Editing an antibody Fv against an NlpC/P60 domain-containing protein

The target, an NlpC/P60 domain-containing protein from Oscillospiraceae, was represented by this sequence: MGRLTAQGLYNICTPVTADQAKPGDLVFFVGTYDTPGVSHVGLYVGNSVMLHCGDPISYTNLNSSYWQQHFYCYGRLP

The starting Fv had these heavy-chain (HC) and light-chain (LC) variable domains: VH: EVQLVESGGGLVQPGRSLRLSCAASGFTFSSKIMHWVRQAPGKGLEWVSGILPTGSSTDYADSVKGRFTISRDNAKNSLYLQMNSLRAEDTALYYCAKVEYSRDRPGPAMDYWGQGTLVTVSS VL: DIQMTQSPSSLSASVGDRVTITCRASQSINTRLNWFQHKPGKAPKLLIYGASNLQSGVPSRFSGSGSGTDFTLTISSLQPEDFATYYCQQDQRPERATFGQGTKLEIK

Structure prediction before any mutation:
């Protein structure tokens, strides 16, 4: 199996709400760069924080205006 | 309260162009995916085009690809559809629709639609 | 490209009946299936999103089920205002959508 894109991961996830999200769930974004569909994914670690490949790999608050603007959906892997 | 108001429809001859507009209010337009959807007389709903919040990606139904261009101006809260090389089969009521998604929803959906603007392509 | 096929294309029913409409996707879309009601002269109205979530303001007699490729919209007790055309719609990719061909629900 090749590496999954952010869109590929979104395709296999079941959407959940922020209230249902748990550490280990994924968070998906659109329009973070010029690409079709879902453009970015992070690992939810609780308390509105994600671990993601920003540059460098970092923990990031999901409540910032940038990540709120690009927010699409939380998702749960099967 | 959410409002979407389509305009720019009318009667045009085949091969001509029209530009549709959709004025949005009551939500953060710049953060939402937008679509154009049409319904020809006696037919069902047909998706026409969609656009990401920043305009960074667009997509089109095969029936309109190469002839129609979707765009947005987030400063003006406006969505556009440029329709070139119009054909009789493009005759339809054209809706704009917003996609709602937020941290409180378990998935996106086209939760609000305008009332539509009529395009008639006829000799 | 994902095609959506609805069954039946039309249906006659009486007030009080239980009505079931089905939708099939040409490939798996997980739960990324929405249902709309469309009446002449009105904008389409969202009923169900994500296969089974009831949209705010929609009566609880509407329900949805399914995942993968096979989905169902159910109206548990048909009311006079429910006579309309119903569409399923997939949204696997954010900037794309595909509608089924519609199911016209008529008074018997």
């Amino acid at each position: 199996m090749g590496r999954l894109t952010a869109q590929g991961l979104y395709n296999i996830c079941t959407p959940v709400t922020a209230d249902q999200a748990k550490p280990g769930d994924l968070v998906f974004f659109v329009g973070t760069y010029d690409t079709p569909g879902v453009s970015h994914v992070g690992l939810y670690v609780g308390n509105s924080v994600m671990l993601h490949c920003g540059d460098p790999i970092s923990y990031t608050n999901l409540n910032s205006s940038y990540w709120q603007q690009h927010f699409y959906c939380y998702g749960r892997l099967p | 309260e959410v409002q979407l108001v389509e305009s720019g429809g009318g009667l045009v001859q085949p091969g001509r162009s029209l530009r549709l507009s959709c004025a949005a209010s009551g939500f953060t337009f710049s953060s939402k995916i937008m679509h154009w959807v049409r319904q020809a007389p006696g037919k069902g709903l047909e998706w026409v085009s969609g656009i990401l919040p920043t305009g960074s990606s667009t997509d089109y139904a095969d029936s309109v690809k190469g002839r129609f261009t979707i765009s947005r101006d987030n400063a003006k809260n406006s969505l556009y559809l440029q329709m070139n090389s119009l054909r009789a089969e493009d005759t339809a009521l054209y809706y704009c629709a917003k996609v709602e998604y937020s941290r409180d929803r378990p998935g996106p959906a086209m939760d609000y639609w305008g009332q539509g603007t009529l395009v008639t392509v006829s000799s | 490209d994902i095609q959506m096929t609805q069954s039946p294309s039309s249906l006659s029913a009486s007030v009080g009946d239980r009505v079931t409409i089905t939708c099939r996707a040409s490939q798996s879309i997980n739960t990324r299936l929405n249902w709309f009601q469309h009446k002449p002269g009105k904008a389409p109205k969202l009923l169900i999103y994500g296969a089974s979530n009831l949209q705010s303001g929609v009566p609880s007699r509407f329900s949805g089920s399914g995942s993968g490729t096979d989905f169902t919209l159910t109206i548990s007790s048909l009311q006079p205002e429910d006579f309309a055309t119903y569409y399923c719609q997939q949204d696997q990719r954010p900037e794309r959508a595909t509608f089924g061909q519609g199911t016209k629900l008529e008074i018997k």

The site comprised helical residues including Gln7, Tyr10 and Asn11, the loop from Cys13 to Thr17, loop residues between Val30 and Val38, and a stretch from Gln69 into the strand bearing Tyr72. Binder residues are marked HC or LC and numbered sequentially along each chain; unmarked residues are the target's. All structures and binding effects were computed, and none was measured.

Following HC L52M in CDR-H2 and LC R32H in CDR-L1, the target was predicted to be bound better than by the starting design. HC Met52 settled against Val30 and Gly37, which the leucine had only grazed, perhaps helped by its flexible, unbranched chain. LC His32 kept the arginine's packing against Tyr10 and Asn11 and added Pro15, but of its hydrogen bonds retained only that to the Tyr10 backbone. LC Asn30 also gained a bond to the Ile12 backbone. Neither edit could be credited alone, and both were carried forward as the running best.

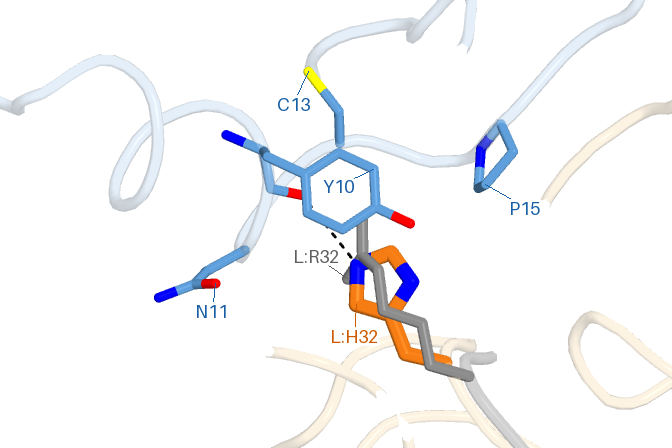
LC R32H beside Tyr10, Asn11, Cys13 and Pro15, with the old side chain gray, the new one orange and target residues blue. Dashes in these pictures mark polar contacts in a single prediction; the text goes by what most predictions agree on, which may be fewer bonds.

Against the target, HC R103L with HC G107M, both in CDR-H3, made for a far worse predicted binder than the running best. HC Arg103 had hydrogen-bonded to Ala18, backbone to backbone, and to Asn63, while resting against Phe71 and Tyr74. HC Gly107 had lain at the margin of Pro15 and Cys73. The edited complex could not be modelled reliably, leaving the cause unresolved.

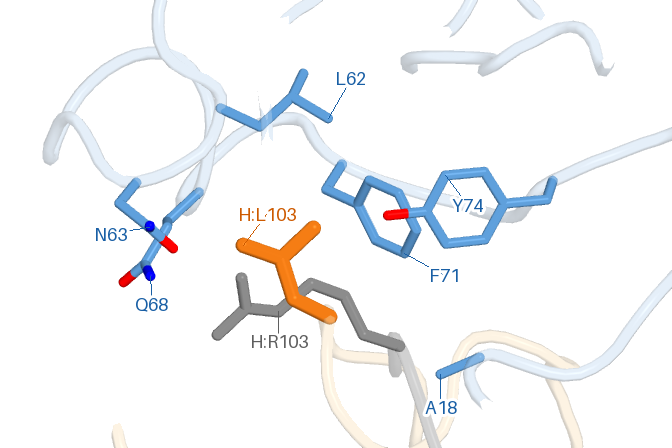
HC R103L with Ala18, Asn63, Phe71 and Tyr74.

When LC T31I in CDR-L1 was assessed, the binder was predicted to underperform the running best by a wide margin. The threonine had brushed Thr14 and Pro15, whereas the isoleucine pressed against Pro15, and LC Asn30 gained a bond to the Asn11 backbone. These contacts did not explain the loss.

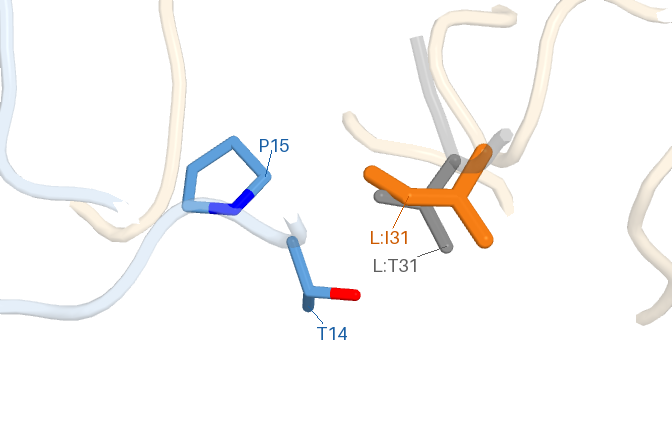
LC T31I with Thr14 and Pro15.

The predicted effect of HC G107L was to reduce binding greatly. Replacing the glycine near Pro15 and Cys73 again left no dependable model of the complex. Enlarging this residue was thus damaging by itself, suggesting that CDR-H3 needed either the space or the backbone freedom that glycine provides.

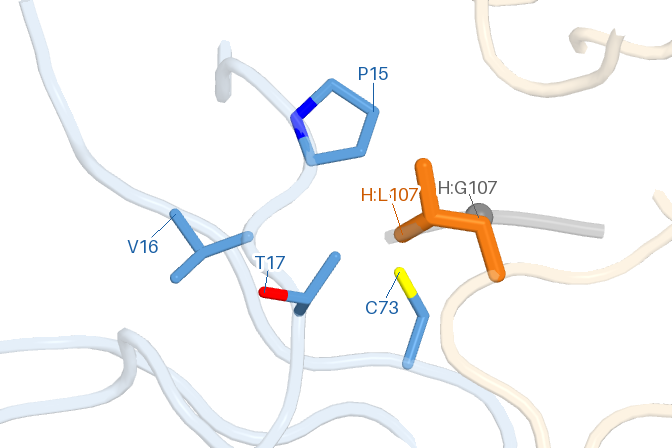
HC G107L with Pro15, Val16, Thr17 and Cys73.

The HC Y101R form of the binder was predicted to grip the target far less tightly. Like the tyrosine, this CDR-H3 arginine lay against Phe71 and Tyr72, and it added hydrogen bonds to the backbones of Gln69 and Phe71. An aromatic ring probably suited this aromatic surface better than a flexible, charged chain that is costly to strip of water.

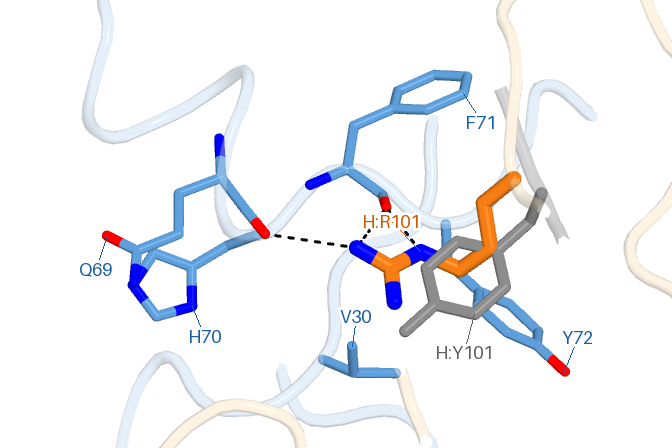
HC Y101R with Gln69, Phe71 and Tyr72.

Predicted binding under HC P106V was severely impaired. The proline had rested on Val16 and Thr17, while the valine met Pro15 instead. Although LC Asn30 gained a bond to the Cys13 backbone, losing the ring's fit and its restraint on CDR-H3 may have mattered more.

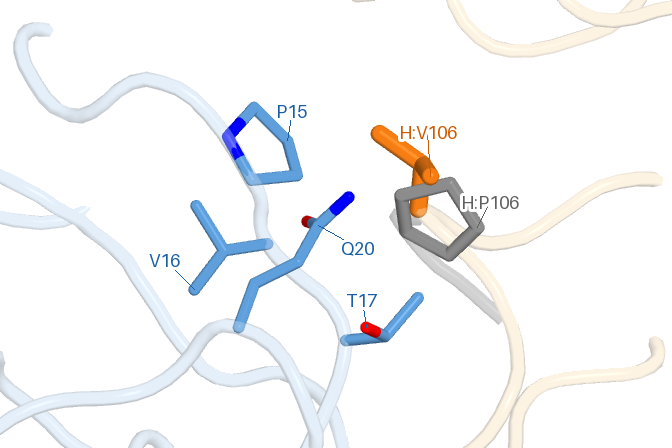
HC P106V with Pro15, Val16 and Thr17.

Following HC G107P, the target was expected to be bound far worse than by the running best. The new ring made fuller contact with Pro15 than glycine had, HC Pro108 reached Cys73, and LC Asn30 bonded to the Asn11 backbone. The loss despite these additions again suggested a need for glycine's small size or conformational range.

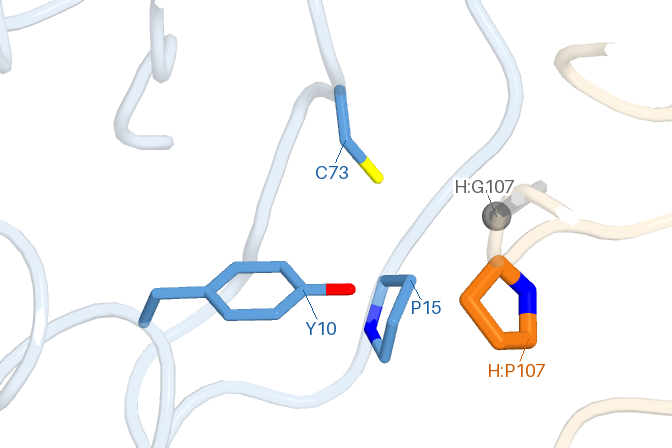
HC G107P with Tyr10, Pro15 and Cys73.

Against the target, HC P53I in CDR-H2 made for a better predicted binder. The proline had met only Val30; the isoleucine covered Gly31 as well, and HC Ile33 also came against Val30. The branched hydrocarbon plausibly extended the nonpolar cover over this loop. This design became the running best.

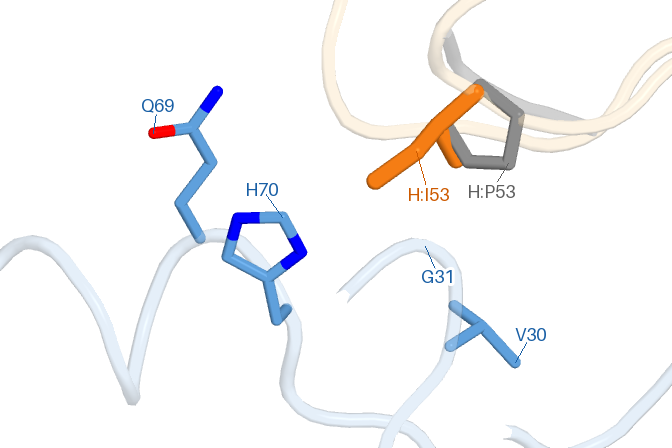
HC P53I with Val30, Gly31 and His70.

On assessment of LC R93N in CDR-L3, the binder was predicted to perform much like the running best. Arginine's packing against Gln7 gave way to a hydrogen bond with it. Elsewhere, gains such as HC Ile53 against His70 accompanied losses such as the bond from HC Arg103 to Asn63. The changes apparently balanced, and the edit was not kept.

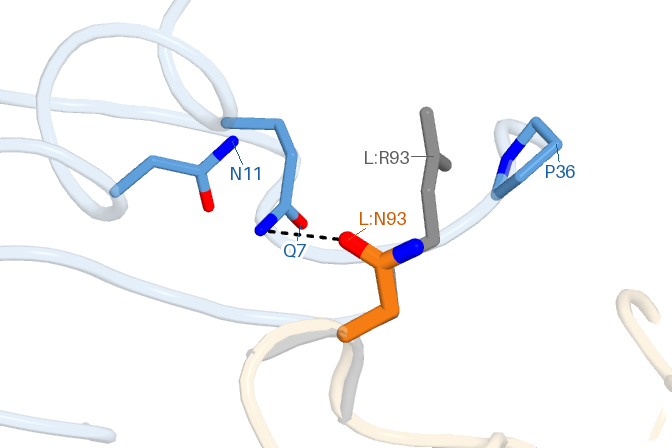
LC R93N with Gln7, Asn11 and Pro36.

What LC P94F did, in the prediction, was reduce binding sharply. In this CDR-L3 position, phenylalanine met the same residues as proline: Val30, Gly37, Val38 and Tyr72. However, HC Ile33 lost Val30, HC Ser56 lost Asp34 and LC Arg93 lost Gln7. The larger ring may have wedged neighbouring loops away from the target, despite some new contacts at LC His32.

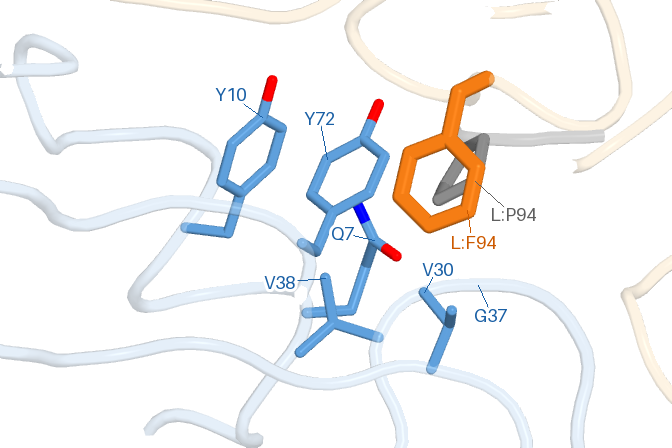
LC P94F with Val30, Gly37, Val38 and Tyr72.

The LC Q92P form was predicted to grip the target more tightly. This CDR-L3 proline preserved the backbone hydrogen bond to Gln7 but gave up the glutamine's contact with Asn11. LC His32 lost its bond to Tyr10 and LC Arg93 its packing against Gln7, while HC Ser31, HC Ile53 and HC Tyr101 gained contact with Gln69, His70 and Phe71, respectively. Proline may have stiffened the loop in a favorable shape. The edit joined the running best.

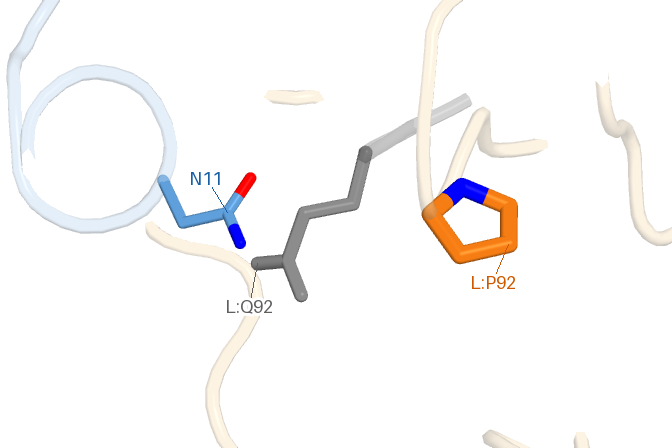
LC Q92P with Asn11.

Binding under HC S102Y in CDR-H3 together with LC R93I was predicted to be greatly impaired. HC Ser102 had only skimmed Phe71, and LC Arg93 had by then only slight contact with Gln7 and Gly37. No trustworthy arrangement of the complex emerged, so the loss could not be assigned to either hydrophobic replacement.

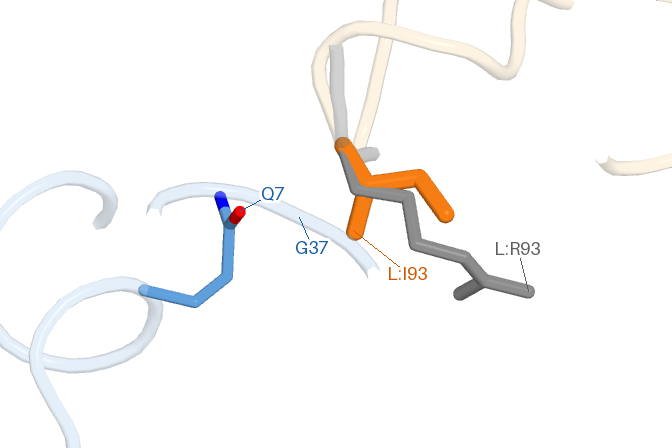
LC R93I, laid onto the earlier design's pose, with Gln7 and Gly37.

Following HC R105F in CDR-H3, the target was predicted to be bound worse than by the running best. The arginine had lightly approached Val16 and Thr17, whereas the phenylalanine found no consistent partner. A hydrophobic ring probably offered little at this peripheral position.

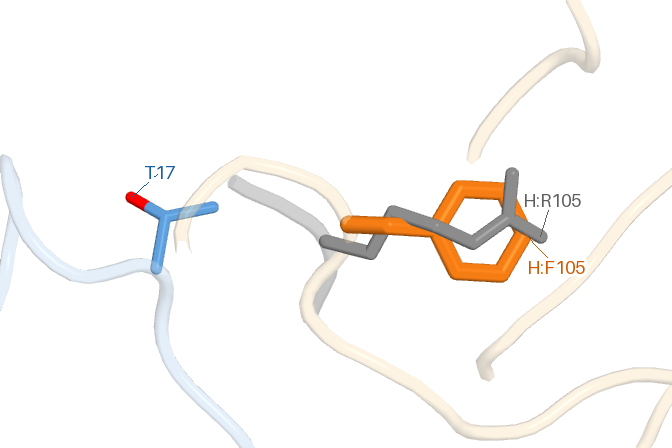
HC R105F with Thr17.

Against the target, HC R103P made for an essentially unchanged predicted binder. Proline retained both the backbone hydrogen bond with Ala18 and the contact with Phe71; the arginine's bond to Asn63 was already absent from the running best. Backbone placement therefore seemed to matter more here than charge or length. The edit was not adopted.

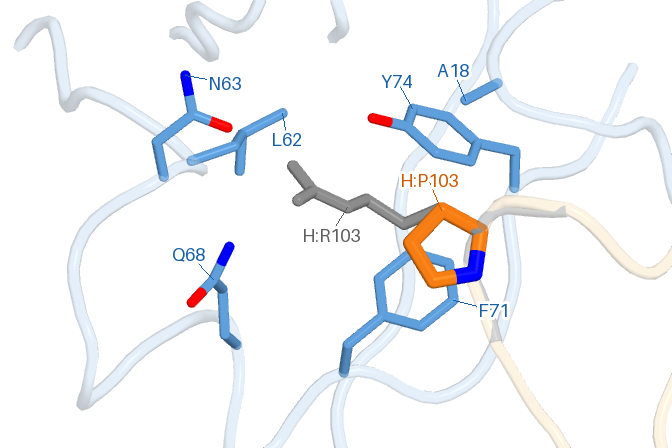
HC R103P with Ala18, Asn63 and Phe71.

With LC P94H assessed, the binder was predicted to fall far short of the running best. Histidine lay against Pro36 and Gly37, abandoning the proline's contacts with Val30, Val38 and Tyr72. HC Ile33 lost Val30 and Tyr72, and HC Ile53 lost His70, although the LC Pro92 backbone gained a bond to Tyr72. As with phenylalanine, a larger ring appeared to disrupt a close fit.

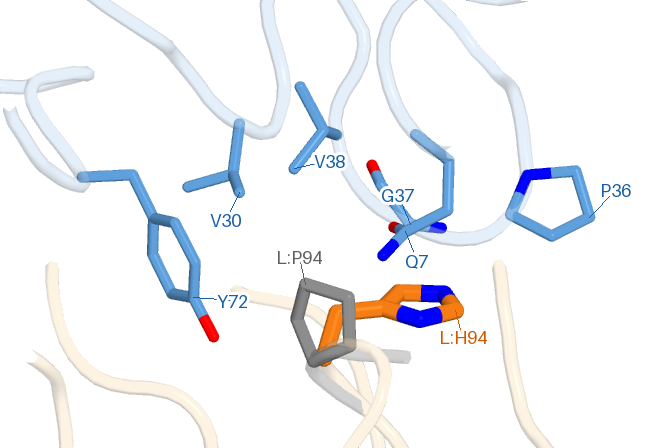
LC P94H with Val30, Pro36, Gly37, Val38 and Tyr72.

The computed effect of LC E95H in CDR-L3 was to reduce binding. Histidine stayed against Pro36 but lacked the glutamate's hydrogen bond to the Gly37 backbone, and HC Ser56 lost contact with Asp34. A carboxylate readily accepts a bond from a backbone amide, which may have helped secure this target loop.

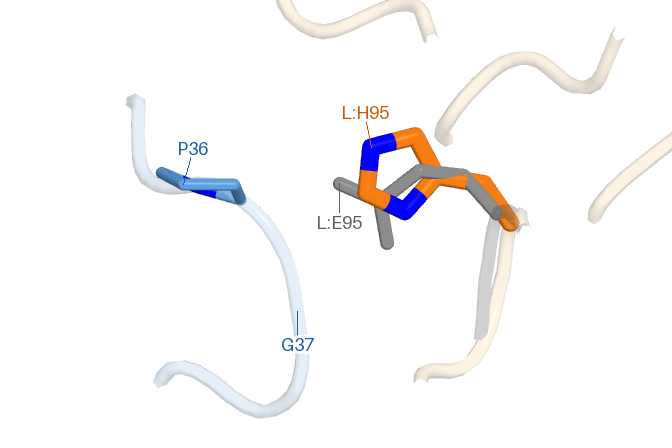
LC E95H with Pro36 and Gly37.

The HC I33N form was predicted to grip the target much less tightly. The CDR-H1 isoleucine had bridged Val30 and Tyr72, while asparagine only grazed Tyr72, and HC Ser31 lost Gln69. A polar amide was presumably a poor substitute on this nonpolar patch.

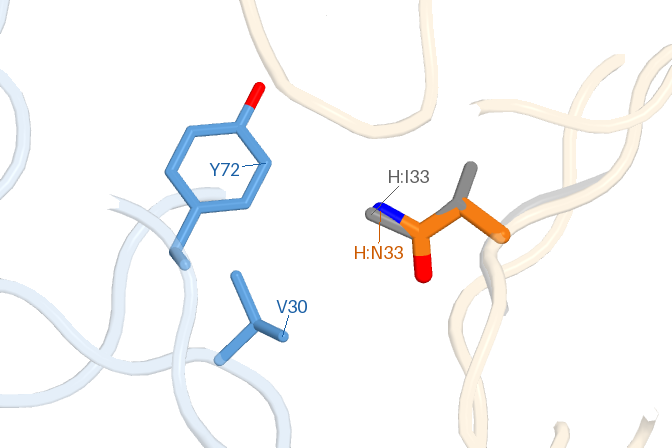
HC I33N with Val30 and Tyr72.

The best design overall carried HC L52M, HC P53I, LC R32H and LC Q92P. It was predicted to bind far better than the starting Fv, with a confidently modelled interface.

Its sequences were: VH: EVQLVESGGGLVQPGRSLRLSCAASGFTFSSKIMHWVRQAPGKGLEWVSGIMITGSSTDYADSVKGRFTISRDNAKNSLYLQMNSLRAEDTALYYCAKVEYSRDRPGPAMDYWGQGTLVTVSS VL: DIQMTQSPSSLSASVGDRVTITCRASQSINTHLNWFQHKPGKAPKLLIYGASNLQSGVPSRFSGSGSGTDFTLTISSLQPEDFATYYCQQDPRPERATFGQGTKLEIK

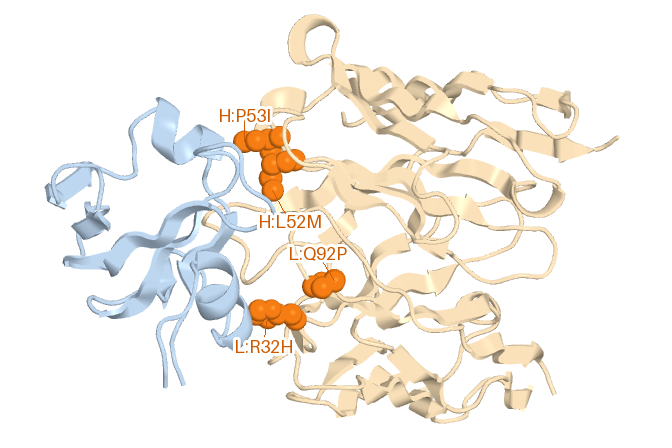
The final complex, with the target pale blue, the binder pale orange and side chains differing from the start as orange spheres.

Overall, the predictions favored well-fitted nonpolar cover around Val30 and Tyr72: isoleucine at HC 33 and HC 53, a compact proline at LC 94, and an aromatic tyrosine at HC 101 against Phe71 and Tyr72. Methionine at HC 52, over Val30 and Gly37, and histidine at LC 32, beside Tyr10, Asn11 and Pro15, were favored as a pair. Loop shape also seemed important, with proline preferred at LC 92 and HC 106, and glycine at HC 107. Polar anchoring came from glutamate at LC 95 bonding to Gly37, and from the backbones of LC 92 and HC 103 bonding to Gln7 and Ala18.

The predictions argued against larger rings at LC 94, replacing the HC 107 glycine, a polar amide at HC 33, a positive charge at HC 101, and added hydrophobic bulk at the peripheral LC 31 and HC 105. Extra contacts or hydrogen bonds were not in themselves enough to improve predicted binding; the favored edits left the fit around Val30 and Tyr72 intact or extended it.